# Side-chain replacements in a minibinder against RNA polymerase subunit sigma

The target is RNA polymerase subunit sigma from Actinomycetes, possibly a single domain of it.

Target sequence: MGAESTDDRPRSQRPEPPEPGPEAEAHRVEALRALHDRYAGMLWRYVVSLTRRPADADDVVQETLLRAWRRPSILAEDPAQVHGWLVTVAHNLVVDQARSAYRRHEEPVAEQPESTAEDRIDRLFDALLLRDALASLSADHREVIVRAYYGGCSTTELAAALGVPEGTVKSRLHYGLRALRLAIEERGVIR

Starting binder sequence: MNGPAELLFLAIVARYMGLTKKQLEEIGKAKLEELKEEFPPERIENASEFFEMLVEVMYEDEDE

All structures and binding outcomes described here are computed predictions, and none comes from an experiment.

## Phenylalanine 50 to asparagine

The first mutant changes phenylalanine 50 to asparagine in the binder's third helix. The ring lies against target Ala148, Tyr149, Cys153, Ser154, Thr155 and Leu173, and the backbone hydrogen-bonds to Tyr149.

Predicted binding is essentially unchanged, so the starting design remains the running best. In a shifted pose, Asn50 keeps its contacts with Tyr149 and hydrogen-bonds to the backbone of target Ala148 and Cys153. These polar bonds may compensate for the lost packing.

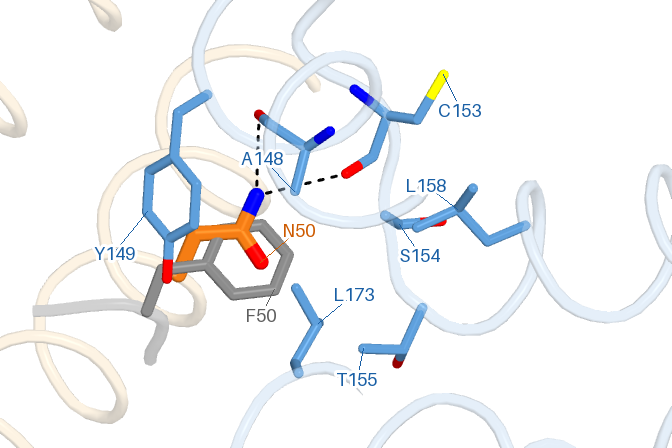
Phenylalanine 50 to asparagine near target Ala148, Tyr149, Cys153 and Leu173, with the old side chain gray, the new one orange and target residues blue. Throughout, dashed lines are the polar contacts of just the one model drawn; only those that persist from model to model count as bonds in the text.

## Phenylalanine 9 to tyrosine and glutamine 23 to valine

This mutant combines phenylalanine 9 to tyrosine, in the first helix, with glutamine 23 to valine, in the second. Phe9 rests on target Tyr46, Leu50, Phe125 and Leu129, while Gln23 touches target Ala80 and hydrogen-bonds to its backbone.

The predicted effect is neutral, and neither replacement is kept. The binder moves, bringing Tyr9 against target Asp126 and Leu130, and Val23 against Ala80 and His83. Valine's side chain cannot hydrogen-bond, but the new packing may offset that loss.

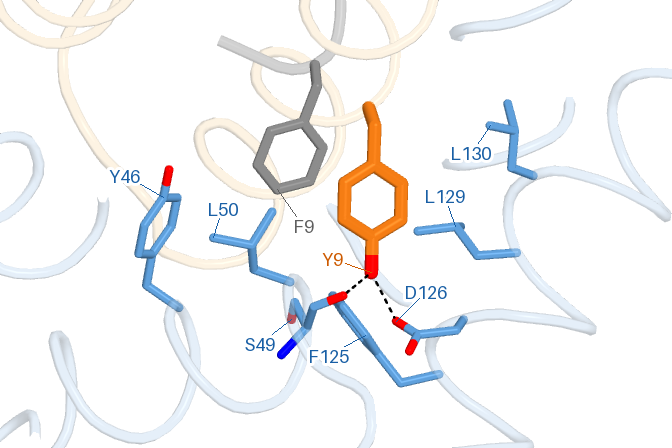
Phenylalanine 9 to tyrosine, with target Tyr46, Leu50, Phe125, Asp126, Leu129 and Leu130.

## Arginine 43 to aspartate and methionine 53 to glycine

Both arginine 43 to aspartate and methionine 53 to glycine fall in the third helix. Arg43 touches target Gly152, and Met53 lies across target Lys170, Leu173 and Leu177.

The pair is predicted to impair binding severely and is discarded. The pose changes: Asp43 has no lasting contact, Gly53 only grazes target Leu177, and binder Phe9 leaves target Phe125. Glycine removes packing and tends to destabilize helices, while aspartate reverses a charge, so either could be responsible.

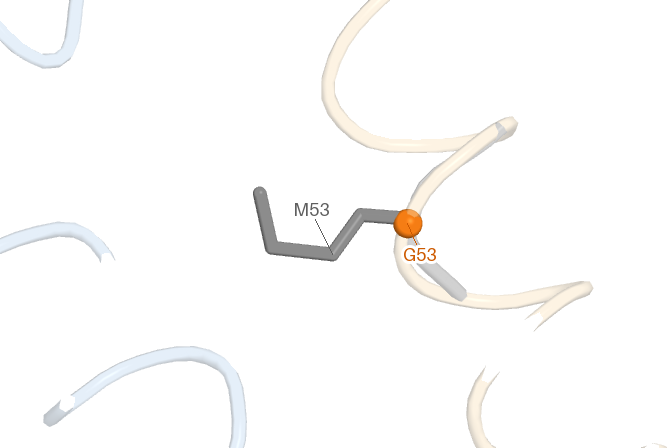
Methionine 53 to glycine, with the old binder laid onto the new pose and no target residue near enough to draw.

## Methionine 53 to glutamate

Changing methionine 53 to glutamate puts a charge where the binder meets target Lys170, Leu173 and Leu177.

By the model, this mutant is about as likely to bind as the running best, which stands. Glu53 leans on target His174 and hydrogen-bonds to it. Elsewhere, binder Asn2 gains a bond to the backbone of target Tyr150, while binder Tyr16 and Phe50 lose target Ile190 and Thr155, respectively. A long polar side chain seems acceptable here because it finds a partner of its own.

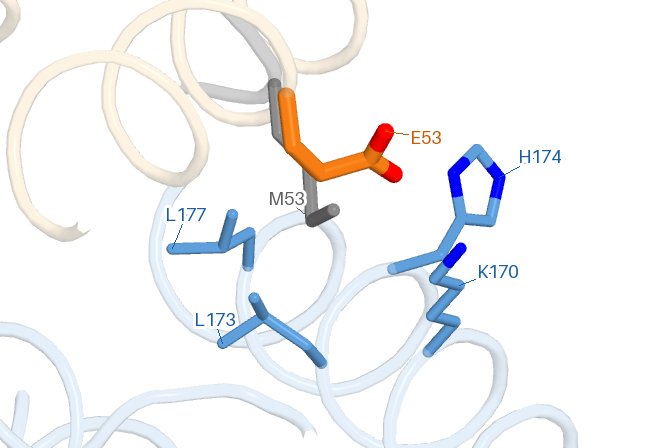
Methionine 53 to glutamate beside target Lys170, Leu173, His174 and Leu177.

## Phenylalanine 9 to methionine

The replacement of phenylalanine 9 to methionine puts a flexible chain in place of the ring that meets target Tyr46, Leu50, Phe125 and Leu129.

It is expected neither to help nor to hurt, and is not retained. Met9 holds on to Phe125 alone, and the repositioned binder brings its Leu8 against target Tyr150. The ring's original contacts appear dispensable.

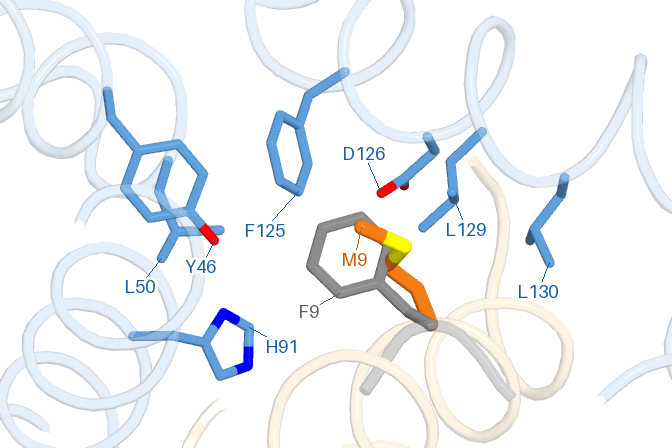
Phenylalanine 9 to methionine among target Tyr46, Leu50, Phe125 and Leu129.

## Isoleucine 27 to glutamine and leucine 54 to tyrosine

Next, isoleucine 27 to glutamine in the second helix accompanies leucine 54 to tyrosine in the third. Ile27 sits against target Gly84, and Leu54 against target Tyr149 and Leu177.

The predicted effect is strongly negative, and both are dropped. In the altered pose, Gln27 has no stable partner and Tyr54 retains only Leu177. Glutamine may be too polar for its site, or tyrosine too bulky to fit beside Tyr149, but their effects cannot be separated.

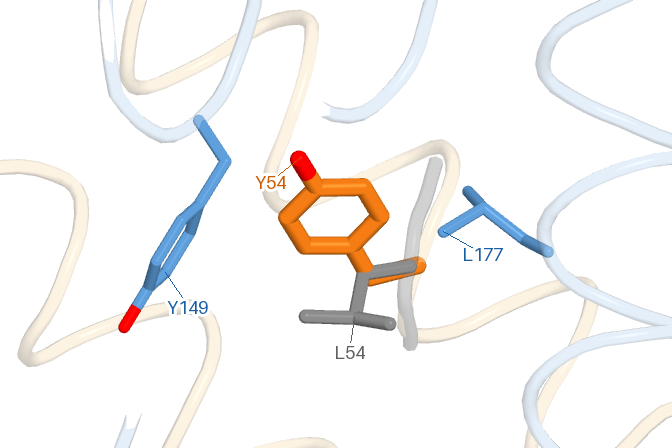
Leucine 54 to tyrosine, with target Tyr149 and Leu177.

## Phenylalanine 50 to tyrosine

Changing phenylalanine 50 to tyrosine adds a hydroxyl to the ring lying against target Ala148, Tyr149, Cys153 to Thr155, and Leu173.

The model predicts no real change in binding, so the running best stays. Tyr50 preserves those contacts and adds hydrogen bonds to the backbone of Cys153 and Thr155. However, as the pose adjusts, binder Phe9 loses target Phe125 and binder Tyr16 loses target Val189, perhaps cancelling the local gain.

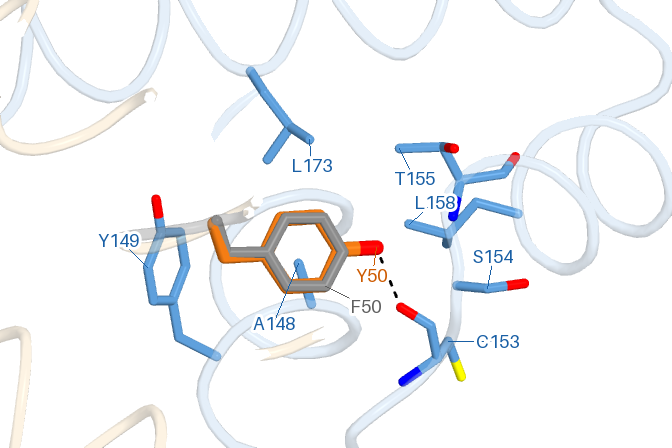
Phenylalanine 50 to tyrosine near target Tyr149, Cys153, Thr155 and Leu173, with the old binder laid onto the new pose.

## Glutamate 6 to threonine

In the first helix, glutamate 6 to threonine shortens and neutralizes a side chain that hydrogen-bonds to target His91.

Predicted binding holds about level, and the replacement is set aside. The binder shifts, and Thr6 makes no persistent contact. The bond to His91 probably contributes little, as is common for polar contacts that compete with water.

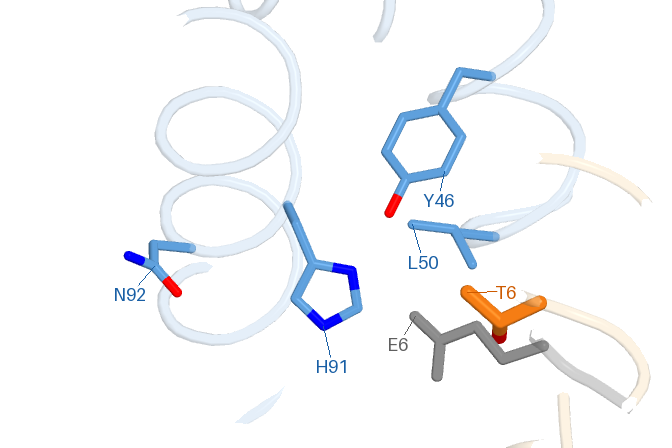
Glutamate 6 to threonine, with target Tyr46, Leu50, His91 and Asn92.

## Isoleucine 12 to glycine

Also in the first helix, isoleucine 12 to glycine removes a side chain nestled against target Leu130 and Ile184.

This is expected to hurt binding and is not kept. Gly12 scarcely reaches Ile184. In the new pose, binder Arg15 pairs with target Glu185 and binder Tyr16 finds target Leu129, but Tyr16 leaves Val189 and Ile190, and binder Phe9 leaves Phe125. Lost hydrophobic packing and a more flexible helix are both plausible causes.

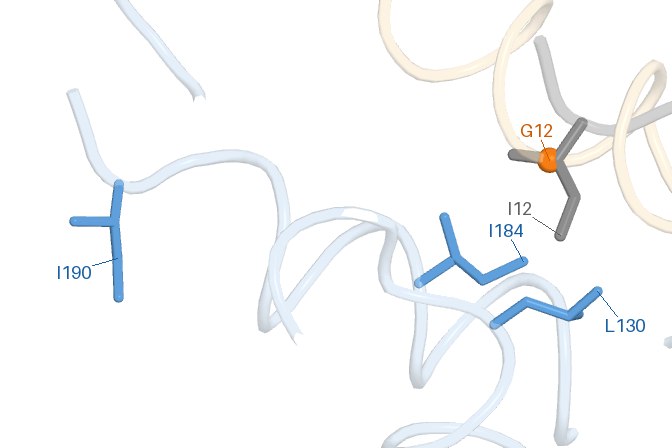
Isoleucine 12 to glycine beside target Leu130, Ile184 and Ile190.

## Phenylalanine 9 to tyrosine

Here phenylalanine 9 to tyrosine is made alone, on the ring that contacts target Tyr46, Leu50, Phe125 and Leu129.

The mutant is no more or less likely to bind, by the model, and the starting design remains the running best. The binder settles differently, with Tyr9 just brushing Phe125. As with methionine, giving up the original packing costs little, suggesting a loose fit at this position.

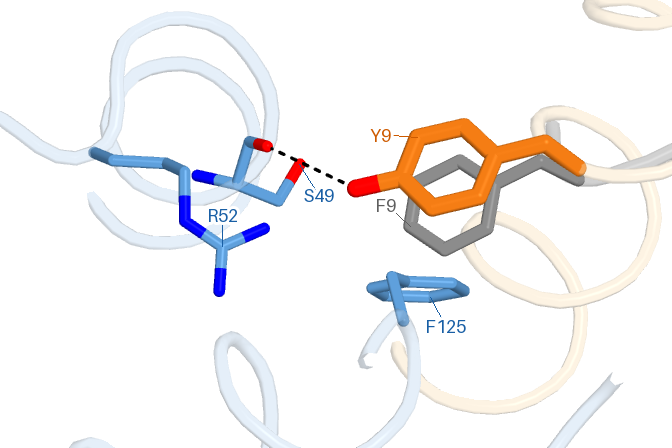
Phenylalanine 9 to tyrosine near target Ser49, Arg52 and Phe125, with the old binder laid onto the new pose.

## Tyrosine 16 to alanine and phenylalanine 50 to asparagine

This mutant joins tyrosine 16 to alanine, in the first helix, with phenylalanine 50 to asparagine. Tyr16 hydrogen-bonds to target Arg45 and rests against it, Val189 and Ile190. Phe50 occupies the site around target Tyr149, Cys153 and Leu173.

Together they are predicted to improve binding, and the mutant becomes the running best. Ala16 lightly touches Val189 and Ile190, while Asn50 again bonds to the backbone of target Ala148 and Cys153. The pose shifts, binder Phe9 reaches target Leu130, and binder Arg43 gains a hydrogen bond to the backbone of target Gly152 and a salt bridge with Glu157.

Asn50 alone is neutral, so the gain seems to need Ala16, whether by itself or in combination. Removing the large tyrosine may let the binder seat more favorably.

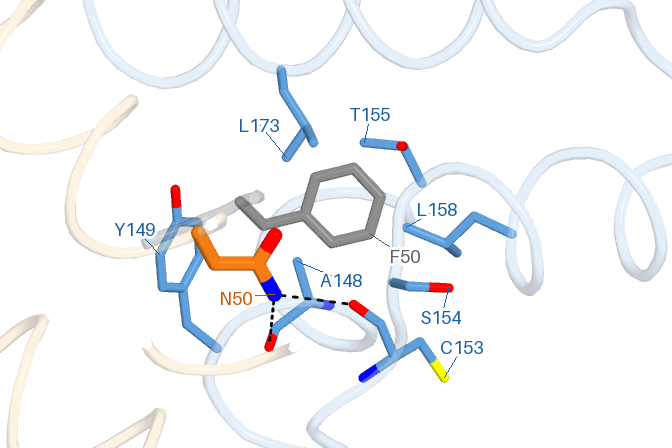
Phenylalanine 50 to asparagine, with target Ala148, Tyr149, Cys153, Ser154 and Leu173.

## Asparagine 50 to aspartate and glutamate 60 to arginine

On the new running best, asparagine 50 to aspartate is paired with glutamate 60 to arginine, in the loop after the third helix. Asn50 bonds to the backbone of target Ala148 and Cys153, and Glu60 forms salt bridges with target Arg178 and Arg181.

The mutant is far less likely to bind, by the model, and is abandoned. No reliable placement emerges, so its contacts cannot be described. Aspartate lacks the amide that can donate hydrogen bonds to backbone carbonyls, and Arg60 would bring positive charge toward the target's arginines. Either change could be damaging.

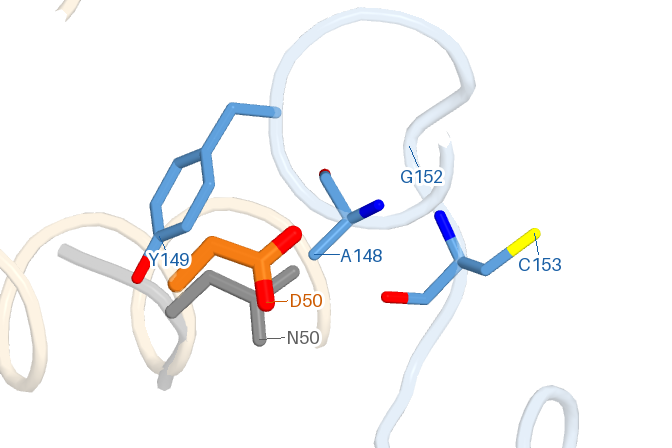
Asparagine 50 to aspartate near target Ala148, Tyr149, Gly152 and Cys153, with the mutant laid onto the earlier design's pose.

## Methionine 58 to phenylalanine

At the end of the third helix, methionine 58 to phenylalanine replaces a side chain that lies against target Arg181.

The predicted effect is positive, making this mutant the running best. Phe58 keeps Arg181 and also reaches target Leu177, probably because a broad ring covers both the leucine and the arginine's nonpolar stem. A shift in pose may contribute too: binder Glu6 now touches target Val95 and forms a salt bridge with Arg99, while binder Phe9 meets target Leu124.

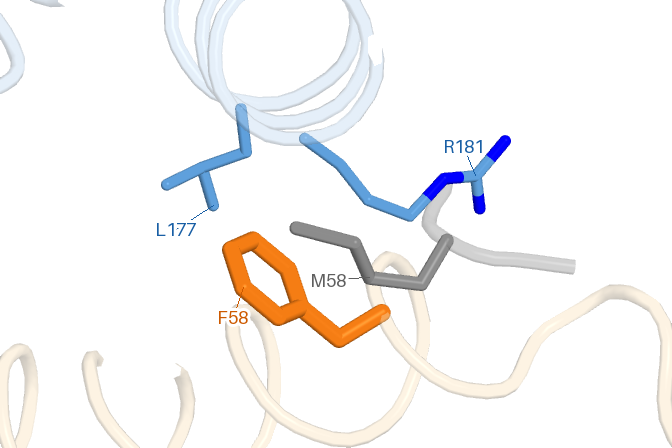
Methionine 58 to phenylalanine against target Leu177 and Arg181.

## Glutamate 60 to proline

Changing glutamate 60 to proline puts a rigid, uncharged residue where the binder's loop forms salt bridges with target Arg178 and Arg181.

This is expected to hurt binding greatly, and Glu60 stays. Pro60 makes only glancing contact with Arg181. The displaced binder brings its Met53 to target His174, but its Glu6 loses target Arg99 and its Phe9 loses Leu124. The missing salt bridges are a likely cause, consistent with the mutant carrying Arg60, though proline may also distort the loop.

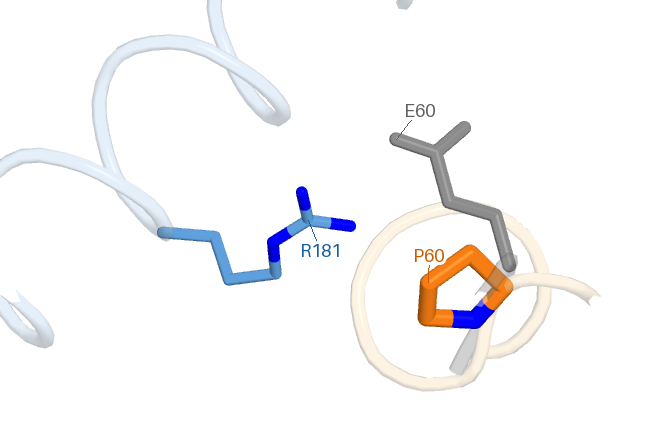
Glutamate 60 to proline beside target Arg181, with the old binder laid onto the new pose.

## Glutamate 49 to phenylalanine

The replacement of glutamate 49 to phenylalanine concerns a third-helix residue with no consistent target contact.

It is predicted to impair binding sharply and is rejected. Phe49 finds no steady partner either, yet the pose moves and binder Glu6 parts from target Val95, Asp96 and Arg99. The local contacts do not explain the result, although swapping a charge for a hydrophobic ring might disturb the binder itself.

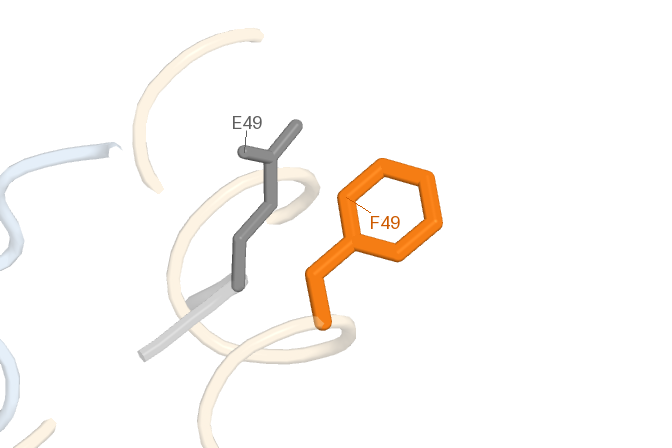
Glutamate 49 to phenylalanine, with no target residue close enough to draw.

## Proline 4 to arginine and arginine 43 to lysine

This mutant carries proline 4 to arginine, early in the first helix, and arginine 43 to lysine. Pro4 only skims target Tyr149, whereas Arg43 bonds to the backbone of target Gly152 and pairs with Glu157.

The predicted effect is negative, so the running best is unchanged. Arg4 gains no stable contact, Lys43 hardly reaches Gly152, and binder Phe9 loses target Leu124, Phe125 and Leu128. Lysine may lack the reach and bonding geometry of arginine, but losing proline could also alter the start of the first helix.

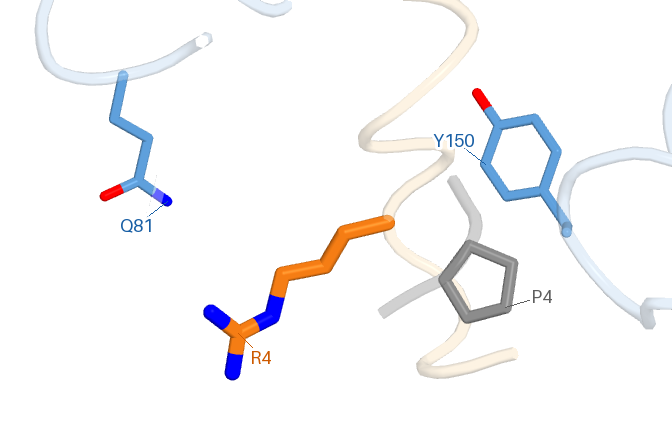
Proline 4 to arginine near target Gln81 and Tyr150, with the old binder laid onto the new pose.

## The final design and what the target favors

The best design overall carries tyrosine 16 to alanine, phenylalanine 50 to asparagine and methionine 58 to phenylalanine. It is predicted to bind better than the starting design, with a confidently modelled interface.

Final binder sequence: MNGPAELLFLAIVARAMGLTKKQLEEIGKAKLEELKEEFPPERIENASENFEMLVEVFYEDEDE

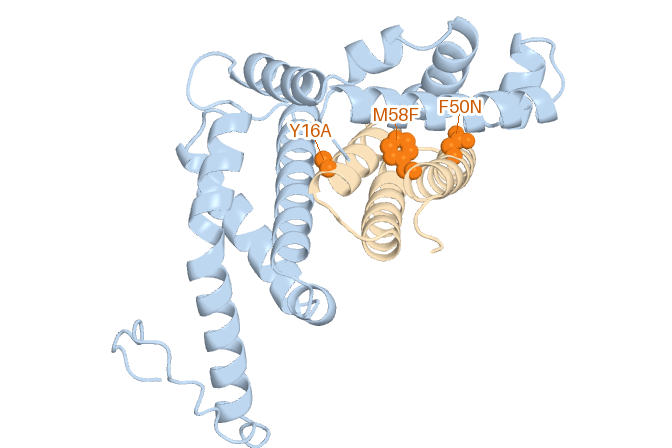
The final complex, with the target pale blue, the binder pale orange and side chains that differ from the start as orange spheres.

The predictions favor a third helix that lays hydrophobic side chains on the target around Leu177, with phenylalanine at binder position 58 and Leu54 retained. Binder position 53 accepts methionine or glutamate. Position 50 accepts an aromatic ring or an asparagine that bonds to the target backbone. Charge pairs flank this surface: binder Glu60 meets target Arg178 and Arg181, and binder Arg43 meets target Glu157.

In the first helix, the predictions favor hydrophobic bulk at position 12, against target Leu130 and Ile184, and a small alanine at 16, at least alongside Asn50. Positions 6 and 9 are tolerant in the starting design, though their contacts differ in the final one.

The predictions argue against glycine at binder position 12, proline at 60 and phenylalanine at 49. Aspartate or lysine at 43, glycine at 53, glutamine at 27, tyrosine at 54, aspartate at 50, and arginine at 4 or 60 also warrant caution, but each appears only in an unfavorable pair, so its own cost is uncertain.